Student: What surface of the target does this minibinder cover?

Tutor: A largely hydrophobic patch of helices and loops on a beta-carotene isomerase D27-like C-terminal domain-containing protein from green plants. Every structure and outcome here is computed, with no binding measurement behind it.

Student: The target sequence is MKRHVRCRAAERAAAEPAKVDPFAPENKVAYNDGWLDRIFMKLFTSKIADQLEPGTFSVPNDTQYEDFVRVSKEILRGRSTQEQHALVRRVLLSLVPPGVPAACKVLFRPTQWAAEVNAAVASWGFFWLVGDSELRSQGVEVAPGVLREQKSVVHIKKCRYLEASGCVGLCVNMCKVPTQSFFTNDFGMPLTMNPNFEDLSCEMVFGQVPPLLEQDPVYTQSCFVPHCSLADRIEPCPKTDTERVKARQQQQQQQQPAVTAAAVGAGSSSSSSNGSGGSQG

The 64-residue binder starts as MFDDLTPEEKFELMKETMRGNHGEAADPVIDFFEELWELIEDPESEFGKAFLDFIEDYLEYYLN

Modelled complex:
Amino acid sequence: MKRHVRCRAAERAAAEPAKVDPFAPENKVAYNDGWLDRIFMKLFTSKIADQLEPGTFSVPNDTQYEDFVRVSKEILRGRSTQEQHALVRRVLLSLVPPGVPAACKVLFRPTQWAAEVNAAVASWGFFWLVGDSELRSQGVEVAPGVLREQKSVVHIKKCRYLEASGCVGLCVNMCKVPTQSFFTNDFGMPLTMNPNFEDLSCEMVFGQVPPLLEQDPVYTQSCFVPHCSLADRIEPCPKTDTERVKARQQQQQQQQPAVTAAAVGAGSSSSSSNGSGGSQG
Amino acid sequence: MFDDLTPEEKFELMKETMRGNHGEAADPVIDFFEELWELIEDPESEFGKAFLDFIEDYLEYYLN
Repeated sequence: MKRHVRCRAAERAAAEPAKVDPFAPENKVAYNDGWLDRIFMKLFTSKIADQLEPGTFSVPNDTQYEDFVRVSKEILRGRSTQEQHALVRRVLLSLVPPGVPAACKVLFRPTQWAAEVNAAVASWGFFWLVGDSELRSQGVEVAPGVLREQKSVVHIKKCRYLEASGCVGLCVNMCKVPTQSFFTNDFGMPLTMNPNFEDLSCEMVFGQVPPLLEQDPVYTQSCFVPHCSLADRIEPCPKTDTERVKARQQQQQQQQPAVTAAAVGAGSSSSSSNGSGGSQG
Repeated sequence: MFDDLTPEEKFELMKETMRGNHGEAADPVIDFFEELWELIEDPESEFGKAFLDFIEDYLEYYLN
């Protein structure tokens, strides 16, 4: 746990500034939701509720952000990660008329202009969900080994959803993975999302093909204890990929009778060292 | 520049440009944009400004 405590002065001999706790009450962002924000909240909450079993969630007439968070938690109930991703993808597709994603592949091929437009639209369309953001220019890996300078990165300063939910699993399964798939596979616009779980920021990098799920560093991120609304503190977080966690546990059980405690770490990788988005260049 | 066009004229020009470049393949997007256009109750609203800005950016990219 990375809690910084001032009474441990001997451990901060090098006058470094204390890390900011993004969940501390003094650091929480206050939001002032307007009528448009509430329309989006109700729309998304209703579309999620439509995918749940009848009677699971009642959408309030005056839907608030907290209601959206509550309905998003119901997606986890009784579903594998694959089923969760599929449900969210159906919700995202339900927000556009049939045929629009395929037409967008034709009209808006993933050029520099299209990637920059997608970033601008996303920053506007998701402000109610993720909070304040800015567009940034950077070298984006648009093909293996090919960098292109483009203003196609949405930098979310502190994700509203991650702050409110306190949960790595909800971030990965309700937003990152299905949103990456929606843009990349349904709209034909590559998207990589890079949450930073230390300060709750996030980058949406349009034009960059996301890593394969088994190579994505988000699956090494621990839960936010005590802030995680869903869980026990387990590394990796079981809510992000329950099947992968179970498979690794089974492999460890099969190996433990032949391995002393000192050798158990020989195959474990501690390297999530490239925590920012998949720039390999 | 498209300074002499009304917002409605800019929107019609964008739809004509999409049809001209892509034919019927553009229709699902054009129809969707027509639905979005009907959500503009006030062109000075945040949604109205954002959509009008997108239309202008599109026209400058494809016609300039």

Each step makes a replacement in the best binder so far, the template. Which ranks higher, A25T or the starting design?

Tutor: A25T is predicted to bind far more strongly, and becomes the template. The starting design cannot be placed reliably on the target, whereas T25, in binder helix 2, rests against target V106. Threonine's extra bulk may help seat the helix.

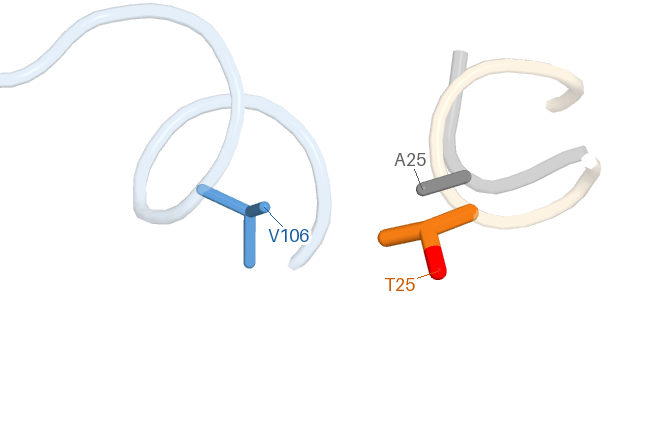
A25T beside target V106, with the old side chain gray, the new one orange and target residues blue. In every panel, a dashed line is a polar contact in that particular model; the text goes by what most predictions agree on, which may be fewer bonds.

Student: Would Y61W, in helix 3, help or hurt?

Tutor: Hurt badly, by prediction, so the template stays. Binder Y61 lies against target W113, but with tryptophan no dependable pose emerges. The double ring may be too bulky here.

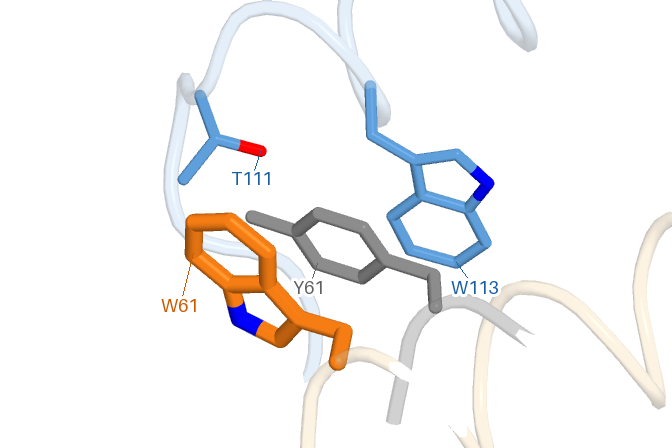
Y61W with target T111 and W113.

Student: Characterise the effect of A26Y, in helix 2.

Tutor: Very unfavourable for predicted binding, so alanine stays. Binder A26 nestles against target L107, and the tyrosine variant has no clear placement, suggesting room for only a small side chain.

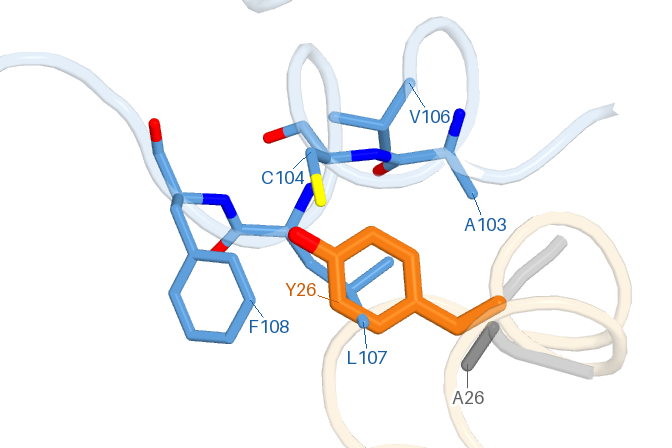
A26Y laid onto the earlier pose, with target A103, C104, V106, L107 and F108.

Student: How is binding affected by A50F, in helix 3?

Tutor: Positively in the model, and this becomes the template. Binder A50 has no consistent contact, while F50 reaches target A120, V121 and W124, probably burying hydrophobic surface. Binder F32 also gains target V96 and binder F47 gains target W124, though binder M18 and F33 lose target F108.

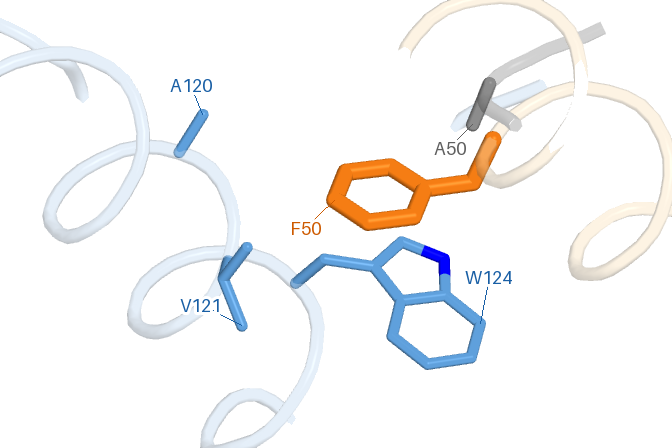
A50F with target A120, V121 and W124.

Student: Does D57L give the target a stronger partner?

Tutor: No, a far weaker one is predicted, so aspartate stays. D57, in binder helix 3, hydrogen-bonds to target W113, which leucine only grazes. A hydrocarbon side chain cannot make that bond, which plausibly explains the loss.

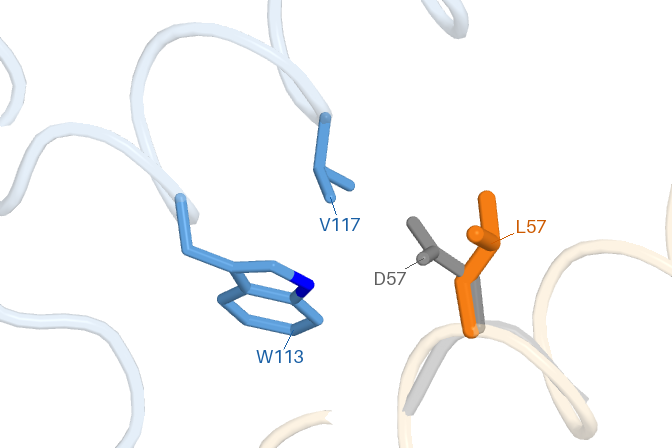
D57L with target W113 and V117.

Student: Rank H22L, in helix 1, against the template.

Tutor: The template is predicted to bind far more strongly, and stays. Binder H22 leans on target V106 and L107, while leucine leaves the pose uncertain. Despite those hydrophobic neighbours, histidine's flat shape or polarity seems to matter.

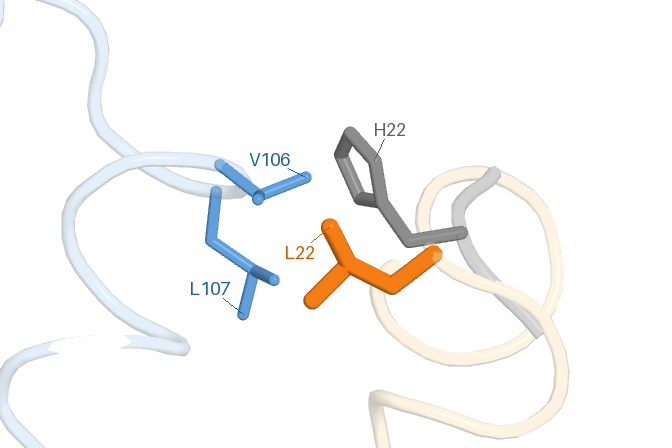
H22L laid onto the earlier pose, with target V106 and L107.

Student: Would F47A help or hurt?

Tutor: Hurt greatly, in the prediction, so phenylalanine stays. Either residue at this helix 3 position touches target W124, but alanine presumably covers much less of its ring. Binder F32 also loses target V96, while binder M18 regains target F108.

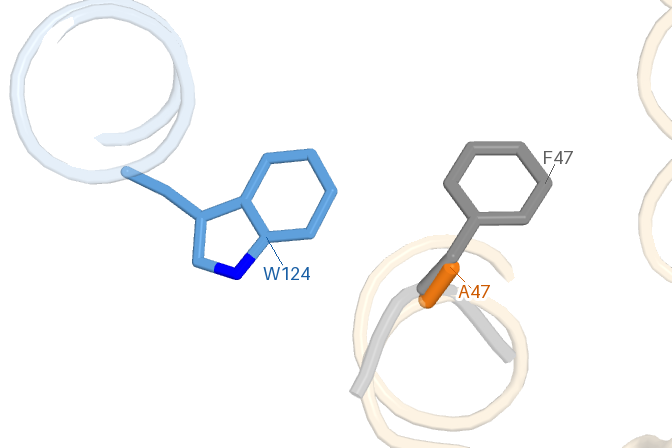
F47A with target W124.

Student: What is the effect of H22M?

Tutor: Unfavourable: computed binding suffers greatly, and histidine stays. Its contacts with target V106 and L107 give way to an unresolved binding arrangement. A flexible hydrophobic chain apparently substitutes for the ring no better than a branched one.

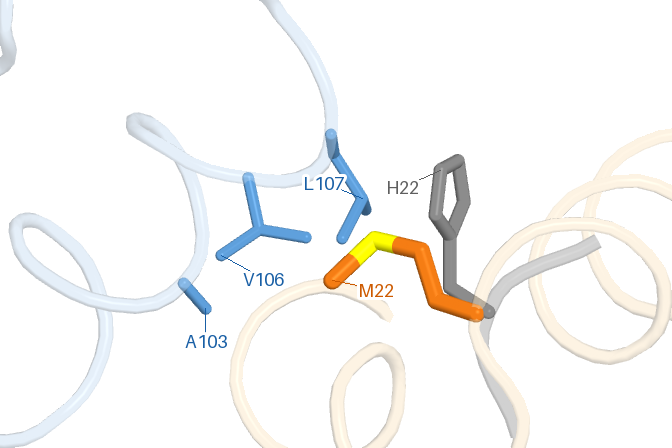
H22M laid onto the earlier pose, with target A103, V106 and L107.

Student: How is binding affected by F32M, in helix 2?

Tutor: It isn't, really, by prediction, and the template keeps F32. Phenylalanine touches target V96, P97 and V100, and methionine retains P97 and V100. That hydrophobic contact seems sufficient.

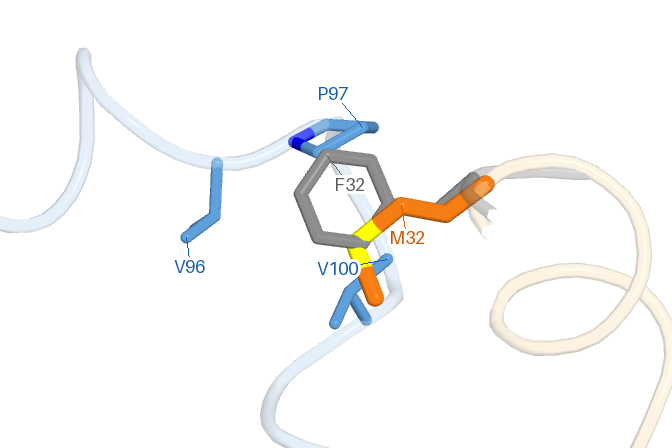
F32M with target V96, P97 and V100.

Student: Does V29I make a stronger partner?

Tutor: No, a much weaker one in the model, so valine stays. V29, in binder helix 2, fits against target A103 and L107, but the isoleucine variant finds no convincing pose. One extra carbon may overfill a snug site.

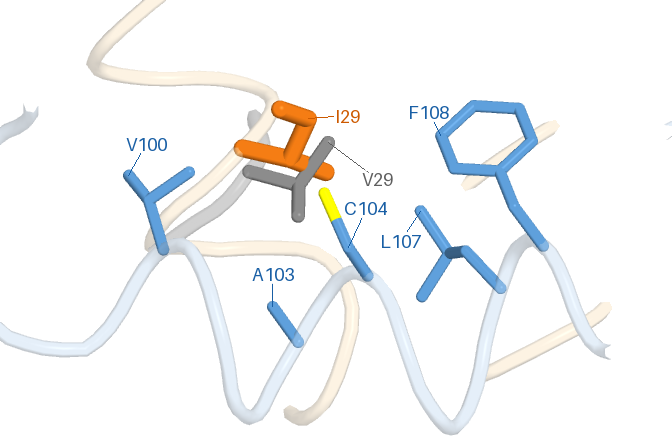
V29I with target V100, A103, C104, L107 and F108.

Student: Which binds more strongly, P28L or the template?

Tutor: The template, by a wide predicted margin, so it stays. P28, in binder helix 2, sits against target G99, V100 and A103, while leucine keeps only G99. Proline's compact ring may fit this close approach better.

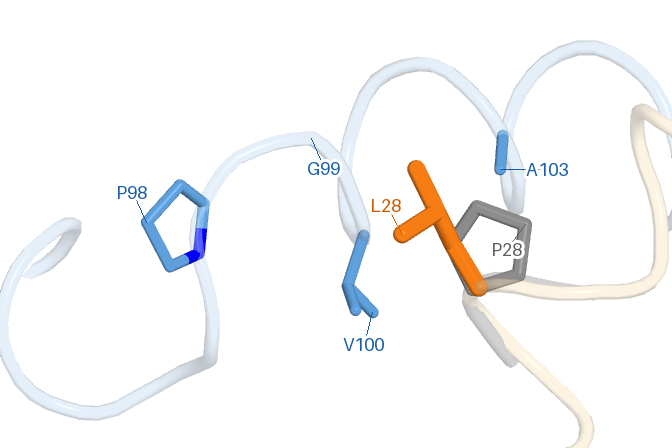
P28L with target P98, G99, V100 and A103.

Student: Would Y61H help or hurt?

Tutor: Help, the prediction says, and it joins the template. Like tyrosine, histidine lies against target W113. Binder P28 loses target G99, and binder Y62 loses its hydrogen bond to the backbone of target L107. A smaller ring may fit more easily, but the contacts don't explain the gain.

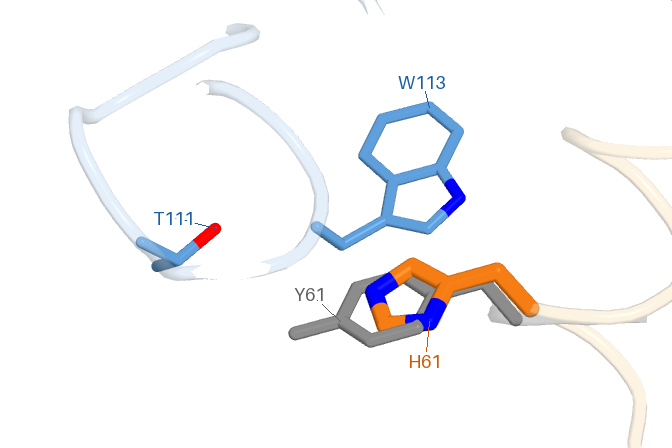
Y61H with target T111 and W113.

Student: Characterise the effect of H61V.

Tutor: Strongly unfavourable for modelled binding, so histidine stays. The template holds H61 against target W113, whereas the valine variant has no trustworthy placement. Taken with tyrosine and tryptophan, this suggests a preference for a modest, flat ring.

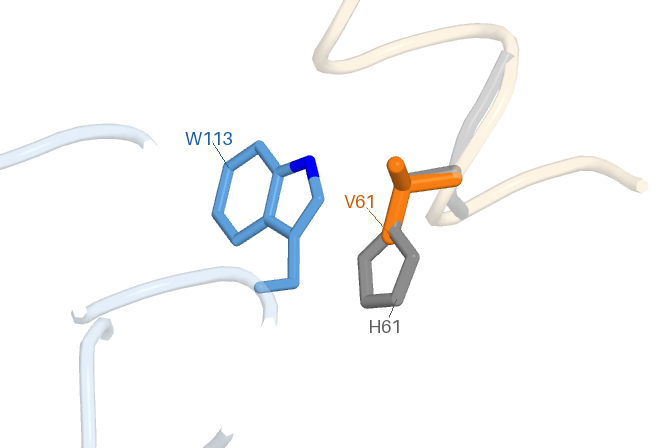
H61V laid onto the earlier pose, with target W113.

Student: How does P28S affect binding?

Tutor: Negatively, by prediction, so proline stays. Binder P28 presses against target V100 and A103, while serine merely brushes them and G99. Since smaller and larger replacements both lose, proline's particular shape or rigidity probably matters.

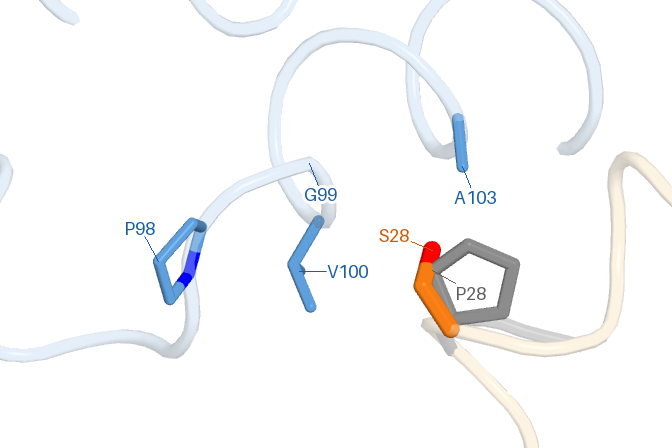
P28S with target P98, G99, V100 and A103.

Student: Does E46D, in helix 3, give a stronger partner?

Tutor: No, a roughly equivalent one is predicted, and the template keeps E46. Glutamate forms a salt bridge with target R3 and touches target L36. The shorter aspartate loses the bridge and only skims target L36 and W124. Perhaps in compensation, binder D57 gains packing against target W113, and binder Y62 regains its bond to the target L107 backbone.

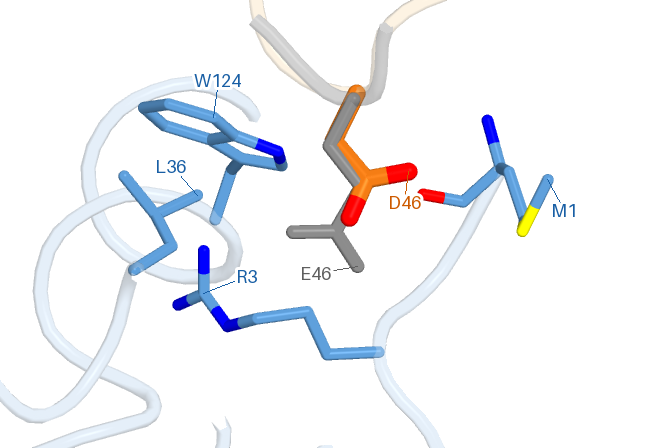
E46D with target M1, R3, L36 and W124.

Student: Rank F50D against the template.

Tutor: The template is expected to bind far more strongly, and stays. Binder F50 covers target A120, V121 and W124, while aspartate makes no lasting contact, probably being too short and polar for that patch. Elsewhere, binder F32 loses target V96, binder P28 and F54 gain target G99 and F108 respectively, and binder Y62 bonds to the target L107 backbone.

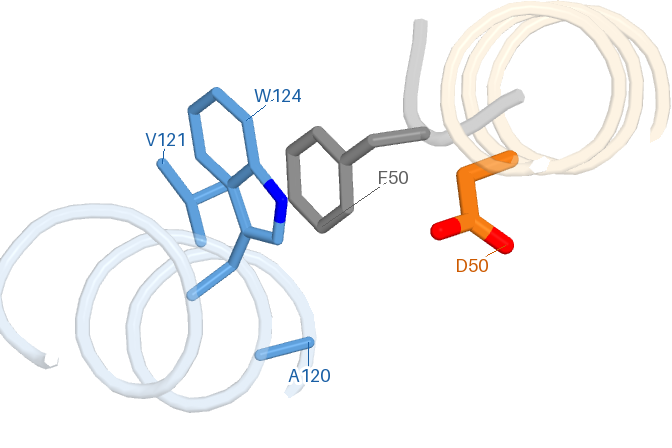
F50D with target A120, V121 and W124.

Student: Which design is best overall?

Tutor: The one carrying A25T, A50F and Y61H, which has a confidently modelled interface and is predicted to bind far better than the start. Its sequence is MFDDLTPEEKFELMKETMRGNHGETADPVIDFFEELWELIEDPESEFGKFFLDFIEDYLEHYLN

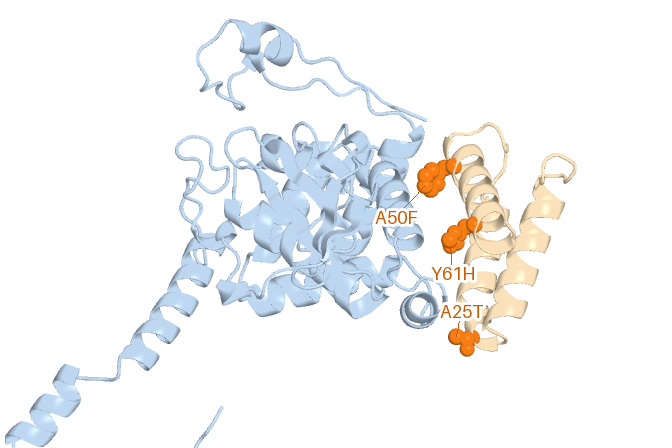
The final complex, with the target pale blue, the binder pale orange and the side chains from A25T, A50F and Y61H as orange spheres.

Student: What does this target want from a binder?

Tutor: The predictions favor a close fit along the target stretch from V96 to L107. Compact binder residues T25, A26, P28 and V29 provide it, flanked by M18, histidine at 22, and phenylalanine or methionine at 32.

On binder helix 3 they favor rings: F47 and F50 against target W124, and F54, Y58, H61 and Y62 around target W113, where binder D57 adds a hydrogen bond. Binder positions 18, 54, 58 and 62 make contacts but go untested, and the salt bridge from binder E46 appears dispensable.

They disfavor extra bulk at binder positions 26 and 29, leucine or serine at 28, and leucine or methionine at 22. They also argue against shrinking F47 to alanine, putting aspartate at 50, trading D57's hydrogen bond for leucine, and using tryptophan or valine at 61.